Client: The binder covers a helical, largely hydrophobic surface on UPF0147 protein ENG52_01500. Here are the sequences.

Target: MLESIANDVSTPRNIRRVAKEAADALFDERYKPAVRAANAIEMIEEIMNDPNLPVFTRTQLWMAISILEQLRRAE

Starting nanobody: EVQLVESGGGLVQPGGSLRLSCAASGFTFSTSVMAWFRQAPGKEREGVSGINTGAGSTYYADSVKGRFTISSDNAKNTVYLQMNSLRPEDTAVYYCARAELDFYSLSYFDLSDYWGKGTLVTVSS

Structure prediction before any mutation:
């Protein structure tokens, strides 16, 4: 989902960049999975406030946050 | 095997109501993130509403807020979309989707494996 958004040229460049950064944060092995989830959530929430966010993308990001919250709470 | 089966679509007049159902199987329903998407003829698929069946949190696109209500029945493994005050622009094929919760596969979030076949909603006078 995040990588699909990051690679979708129809999505604004700033949104694509943050989606890639959030995806990269999920693979940062310096941190435990719950911490990786919290970091990614923080990055995604910054772009959720963007008024130019396409409706399809906003829904995908909401789903991603909901999944990541489950992972964060598991630890 | 994950299965999602949409039903409840049909022809309705503007101002009317329909209730869509998404019957789910093949996964733990009570801790799932599920959503409705739609695709109108000649347009790209867009998100409509979402629900976290465990936490109870919901999401609505601005175009449907106040008119559509998403809910779930964990005993029946079913997600519902109650659509009220329907407009011609709501005409679309409606799809149920599930987000995969697999931390080991996070680099590979793909909703395409967890879409139903869709149910057609036509709003026309």

What holds them together?

Consultant: Structures and outcomes here are inferred from a model's assessment of the interface, not measured. Numbering is sequential along each chain. The nanobody's CDR loops and framework Phe37 cover a target helix bearing Phe56, Trp62, Met63 and Ile67, while CDR3 also reaches target Met1, Leu26 and Phe27. Each design mutates the parent sequence, meaning the best nanobody so far.

Client: What does S57G/L101G/F103W/L111Y do?

Consultant: Ser57 in CDR2 grazes target Trp62. In CDR3, Leu101 contacts target Ile67, Phe103 target Pro33 and Leu71, and Leu111 target Met1 and Met63. Predicted binding is essentially unchanged, so the parent stays. Trp103 adds target Leu26 and Ala37, Tyr111 trades Met63 for Gln60, and Gly101 keeps little contact. Gains and losses may cancel.

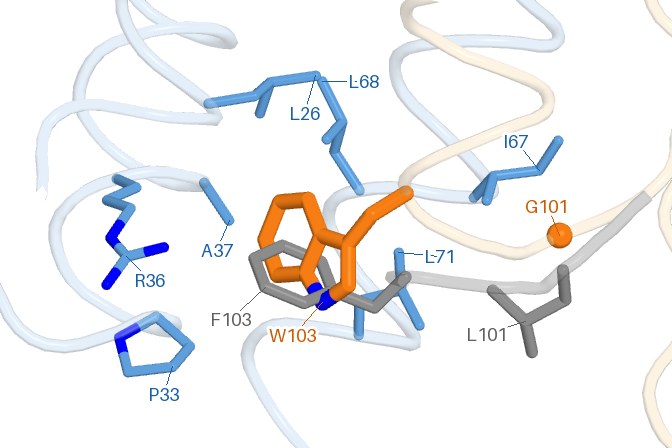
F103W and L101G near target Leu26, Pro33, Ile67 and Leu71, with old side chains gray, new ones orange and target residues blue. In every panel, a dashed line is a polar contact in that particular model; a bond that most other predictions lack is treated as absent in the text.

Client: And D110R?

Consultant: Asp110, in CDR3, only brushes target Met1. Predicted affinity increases greatly, making this the parent sequence. Arg110 forms a salt bridge with target Glu3, and the pose shifts: binder Phe37 reaches target Gln60, Phe109 reaches target Leu26, and Ser107 gains a backbone hydrogen bond to target Arg36. Reversing the charge near a glutamate probably helps, as may the repacking.

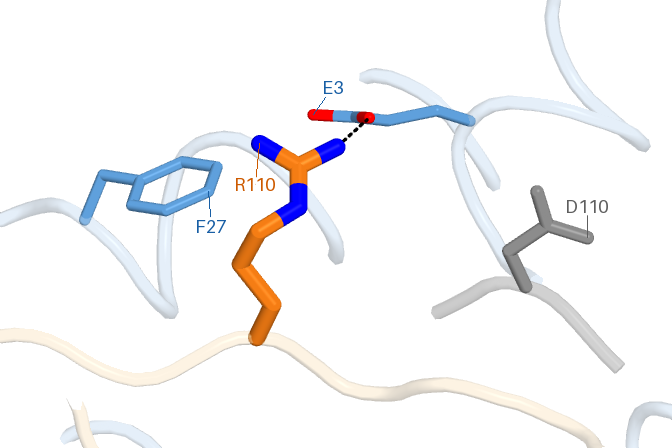
D110R beside target Glu3 and Phe27, with the old binder overlaid on the new pose.

Client: How about L111W?

Consultant: Leu111 now nestles among target Met1, Leu2, Ala64 and Ile67, sharing a backbone hydrogen bond with Met1. The mutation is predicted to destabilize the complex severely. Trp111 keeps only the packing against Met1, and binder Arg110 loses its salt bridge. The indole seems too large for this pocket.

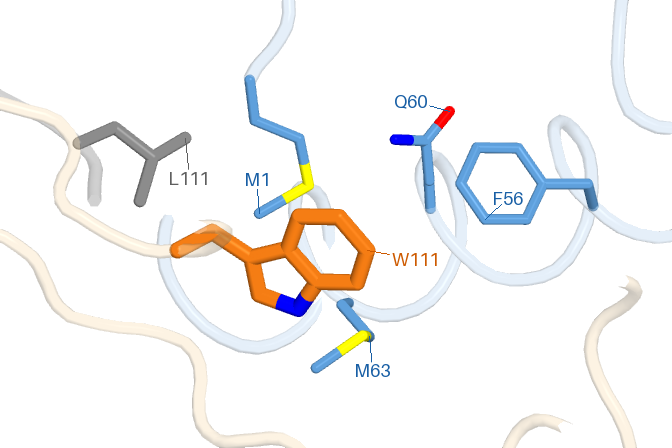
L111W in overlaid poses, near target Met1, Gln60 and Met63.

Client: What about N52S/D113S?

Consultant: Asn52 in CDR2 skims target Trp62, Ser66 and Gln70; Asp113 in CDR3 rests against target Met1. Predicted affinity hardly moves, and the parent is kept. Both serines make only faint contact, suggesting that neither original side chain is essential here.

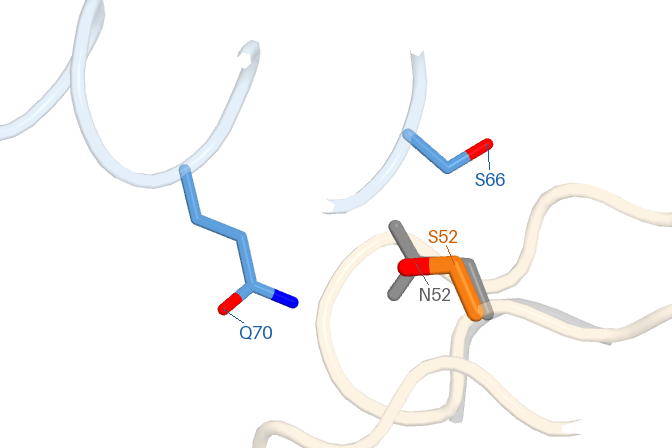
N52S near target Ser66 and Gln70.

Client: How does G50N/Y108H/R110K/L111F fare?

Consultant: Gly50 in CDR2 lies just beside target Trp62, Tyr108 in CDR3 contacts target Phe27, Arg110 pairs with target Glu3, and Leu111 fills its pocket. This design is far less likely to bind, by the model. No reliable arrangement emerges. Crowding at 50 or 111 is plausible, but the mutations cannot be separated.

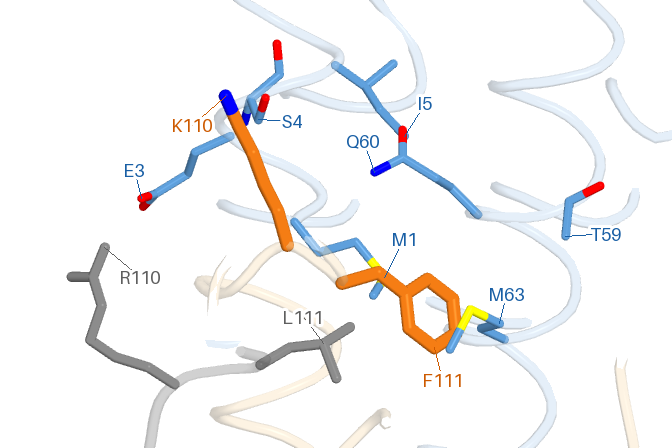
L111F and R110K overlaid on the parent's pose, near target Met1, Glu3 and Met63.

Client: What happens with A35Y/Y59H?

Consultant: Ala35 in CDR1 touches target Met63. Tyr59 in CDR2 lies against target Arg58, Thr59 and Trp62, hydrogen-bonding to Thr59. Predicted binding is sharply reduced, and the model cannot place the nanobody with confidence. Tyrosine may not fit in alanine's space, or histidine may cover the helix less well.

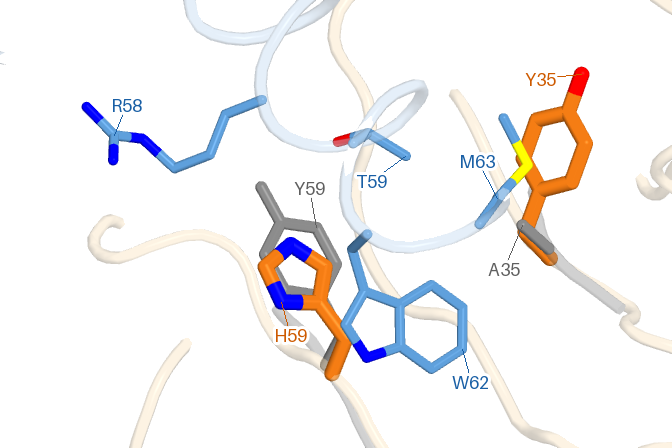
Y59H and A35Y by target Arg58, Thr59, Trp62 and Met63.

Client: And T31L/R110Y?

Consultant: Thr31 in CDR1 makes a backbone hydrogen bond to target Gln70, and Arg110 bridges to target Glu3. Predicted affinity decreases. Leu31 hardly reaches Gln70, while Tyr110 leans on target Phe27 instead of Glu3. Binder Asn52 gains a hydrogen bond to Gln70, apparently too little to offset the lost polar contacts.

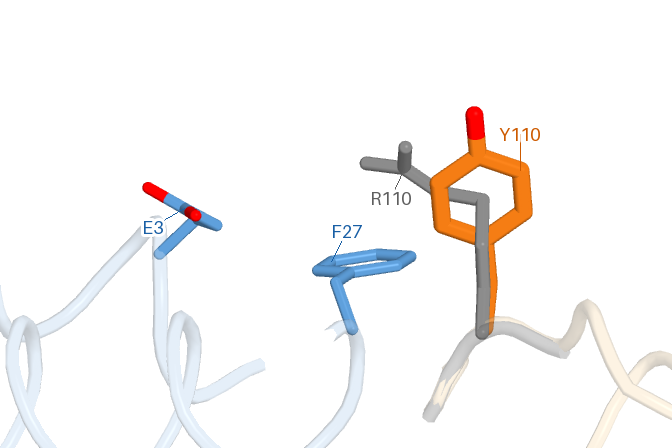
R110Y near target Glu3 and Phe27.

Client: What comes of T31H/S32Q/F109S/L111F?

Consultant: Thr31 bonds to target Gln70, which Ser32 grazes. Phe109 in CDR3 covers target Leu26, Pro33 and Leu71, near Leu111's pocket. The combination is predicted to destabilize the complex greatly, leaving no trustworthy pose. Removing one hydrophobic anchor while enlarging another could explain it, though the CDR1 mutations may contribute.

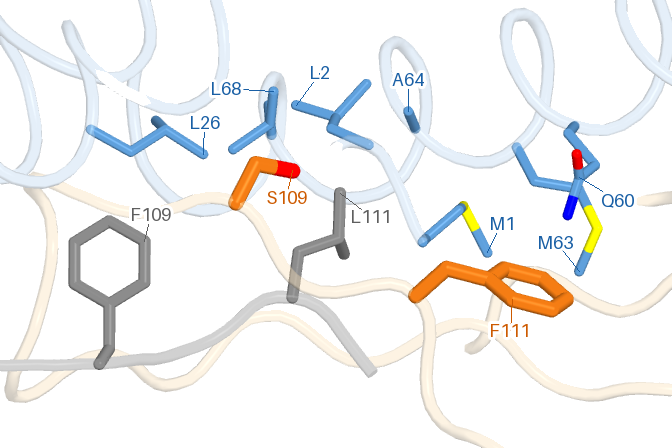
L111F and F109S overlaid on the parent's pose, near target Met1, Leu2, Leu26 and Ala64.

Client: What about Y59L/S107D/Y108P/L111T?

Consultant: Tyr59 lies along the target helix, Ser107 bonds to target Arg36, Tyr108 meets target Phe27, and Leu111 sits in its pocket. Predicted binding is much reduced, with no dependable pose. Proline may distort CDR3 and threonine may underfill the pocket, but no single cause is isolated.

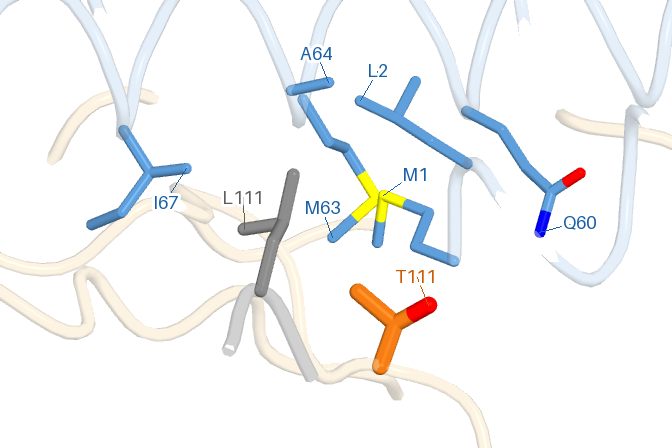
L111T overlaid on the parent's pose, near target Met1, Leu2, Ala64 and Ile67.

Client: How does A55G/Y108R turn out?

Consultant: Ala55 in CDR2 has no consistent target contact, and Tyr108 rests on target Phe27. The pair is predicted to stabilize the complex, so both carry forward. Arg108 forms a salt bridge with target Glu29, although binder Arg110 loses its own with Glu3. Gly55 stays clear of the target, making the new charge pairing the likelier, though unproven, cause.

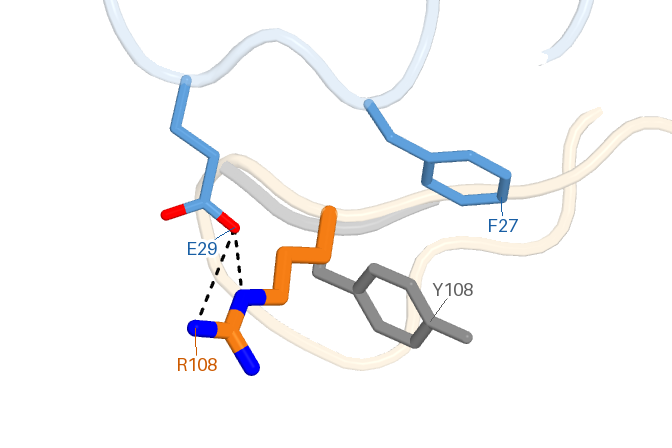
Y108R beside target Phe27 and Glu29.

Client: And T31S/V33W/I51L/D113L?

Consultant: Thr31 bonds to target Gln70, and Val33 in CDR1 sits against target Trp62, Met63, Ser66 and Ile67. Ile51 skims target Trp62, and Asp113 touches target Met1. Predicted affinity decreases steeply, and the pose becomes uncertain. Tryptophan in valine's snug site is my main suspect.

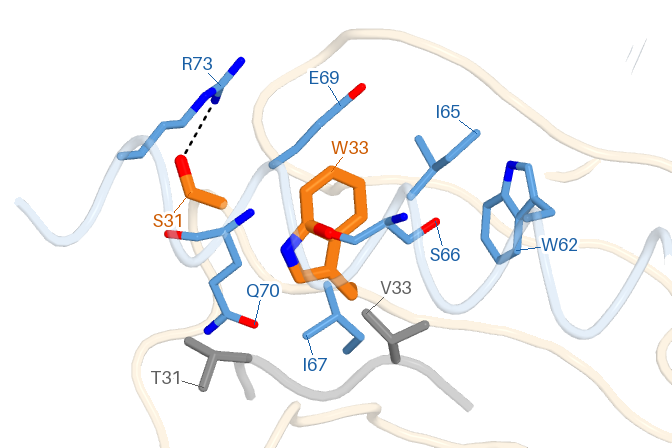
V33W and T31S near target Trp62, Ser66, Ile67 and Gln70.

Client: What does S105G do?

Consultant: Ser105, in CDR3, makes no lasting contact with the target. Predicted binding stays about level, so the parent stands. Gly105 is equally detached, and a hydrogen bond gained between binder Ser107 and target Arg36 brings no evident benefit.

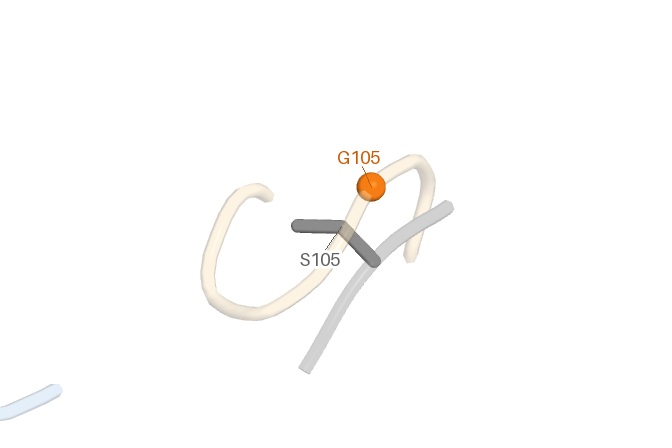
S105G, with no target residue close enough to be drawn.

Client: How about T53I/F103K/Y104S/S112F?

Consultant: Thr53 in CDR2 is off the interface. In CDR3, Phe103 contacts target Leu71, while Tyr104 and Ser112 brush target Phe27 and Met1, respectively. This design is more likely to bind, by the model, and becomes the parent sequence. The new side chains make little or no contact. Elsewhere, binder Asn52 gains target Ser66 and Arg108 gains target Phe27, while Val33 loses target Trp62. These exchanges don't clearly explain the improvement.

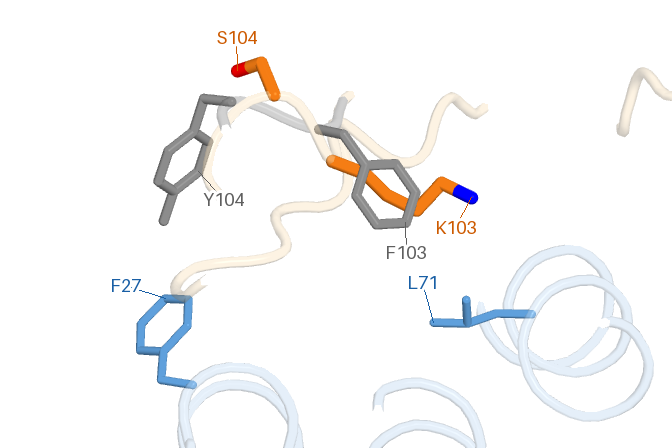
F103K and Y104S near target Phe27 and Leu71.

Client: What happens with T31D/V33P/R110T/D113M?

Consultant: Thr31 bonds to target Gln70, and Val33 contacts target Met63, Ser66 and Ile67. Arg110 pairs with target Glu3 again and touches Phe27; Asp113 meets target Met1 and hydrogen-bonds to Gln60. Predicted binding is reduced. Asp31 and Pro33 preserve their contacts, but Thr110 loses the salt bridge and Met113 swaps the hydrogen bond for packing on target Met63. Those polar losses may be responsible.

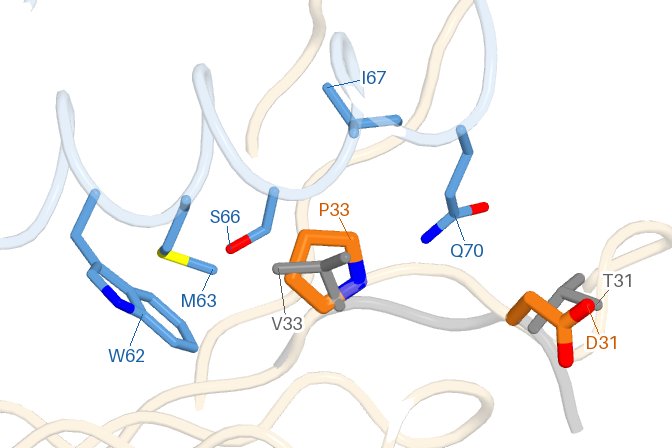
V33P and T31D by target Met63, Ser66, Ile67 and Gln70.

Client: And F109Y/L111V?

Consultant: Phe109 covers target Pro33 and Leu71. Leu111 packs among target Leu2, Ala64, Ile67 and Leu68, retaining its backbone bond to Met1. By the model, the design is much less likely to bind, and no convincing pose appears. The added hydroxyl may lack a partner in these nonpolar surroundings, or valine may be too short.

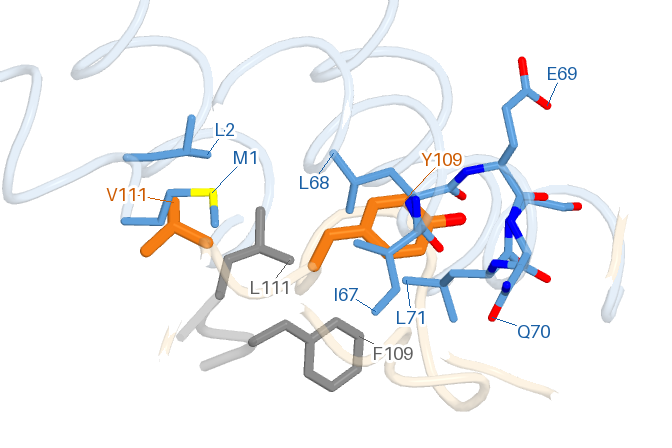
L111V and F109Y overlaid on the parent's pose, near target Leu2, Ile67, Leu68 and Leu71.

Client: What about G50R?

Consultant: Gly50 makes only slight contact with target Trp62. Arginine is predicted to destabilize the complex drastically, leaving the nanobody without a confident placement. There is probably little room for a side chain, which would also fit the design containing Asn50.

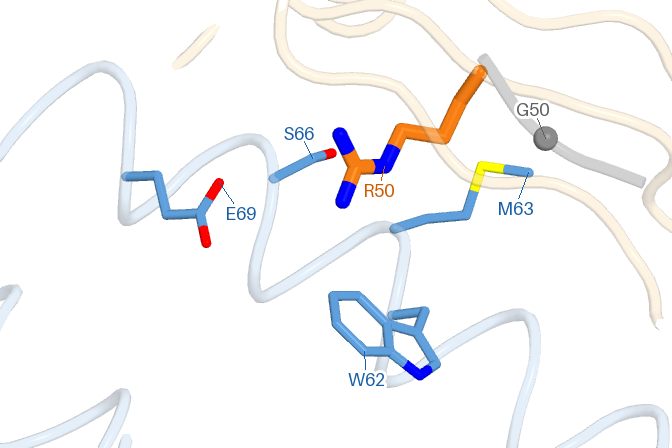
G50R near target Trp62, Met63, Ser66 and Glu69.

Client: Which design comes out best overall?

Consultant: The one carrying T53I/A55G/F103K/Y104S/Y108R/D110R/S112F. Its predicted binding is greatly improved over the start, with a confidently modelled interface.

Final nanobody: EVQLVESGGGLVQPGGSLRLSCAASGFTFSTSVMAWFRQAPGKEREGVSGINIGGGSTYYADSVKGRFTISSDNAKNTVYLQMNSLRPEDTAVYYCARAELDKSSLSRFRLFDYWGKGTLVTVSS

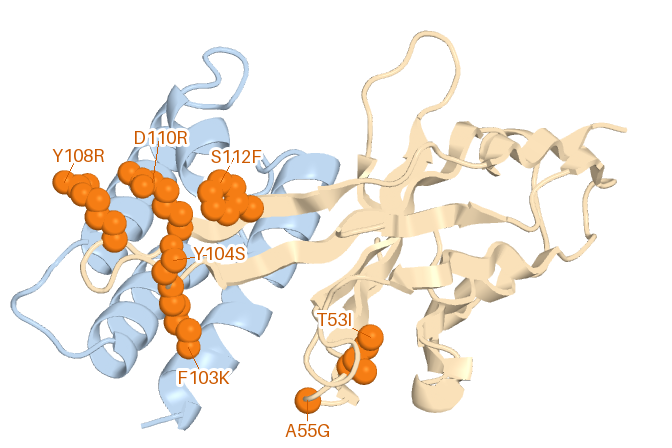
The final complex, with the target pale blue, the binder pale orange and side chains that differ from the start as orange spheres.

Client: So what does this target want from a binder?

Consultant: The predictions favor close hydrophobic packing with positive charge at its edge. Binder Leu111 suits the pocket formed by target Leu2, Ala64, Ile67 and Leu68, with Phe109 nearby on target Pro33 and Leu71. Small Val33 and Ala35 and aromatic Phe37 and Tyr59 cover the helix around target Met63, while Thr31 bonds to target Gln70.

Arginine at binder position 110, near target Glu3, gives the clearest predicted gain. Arginine at 108, near target Phe27 and Glu29, also looks favorable, though it arrives with another mutation.

The predictions argue against tryptophan at 111 and arginine at 50. With less certainty, since these mutations come in groups, they also disfavor other replacements for Leu111 in this pose, bulky residues at 33 or 35, polar replacements for Phe109, and loss of the charge at 110.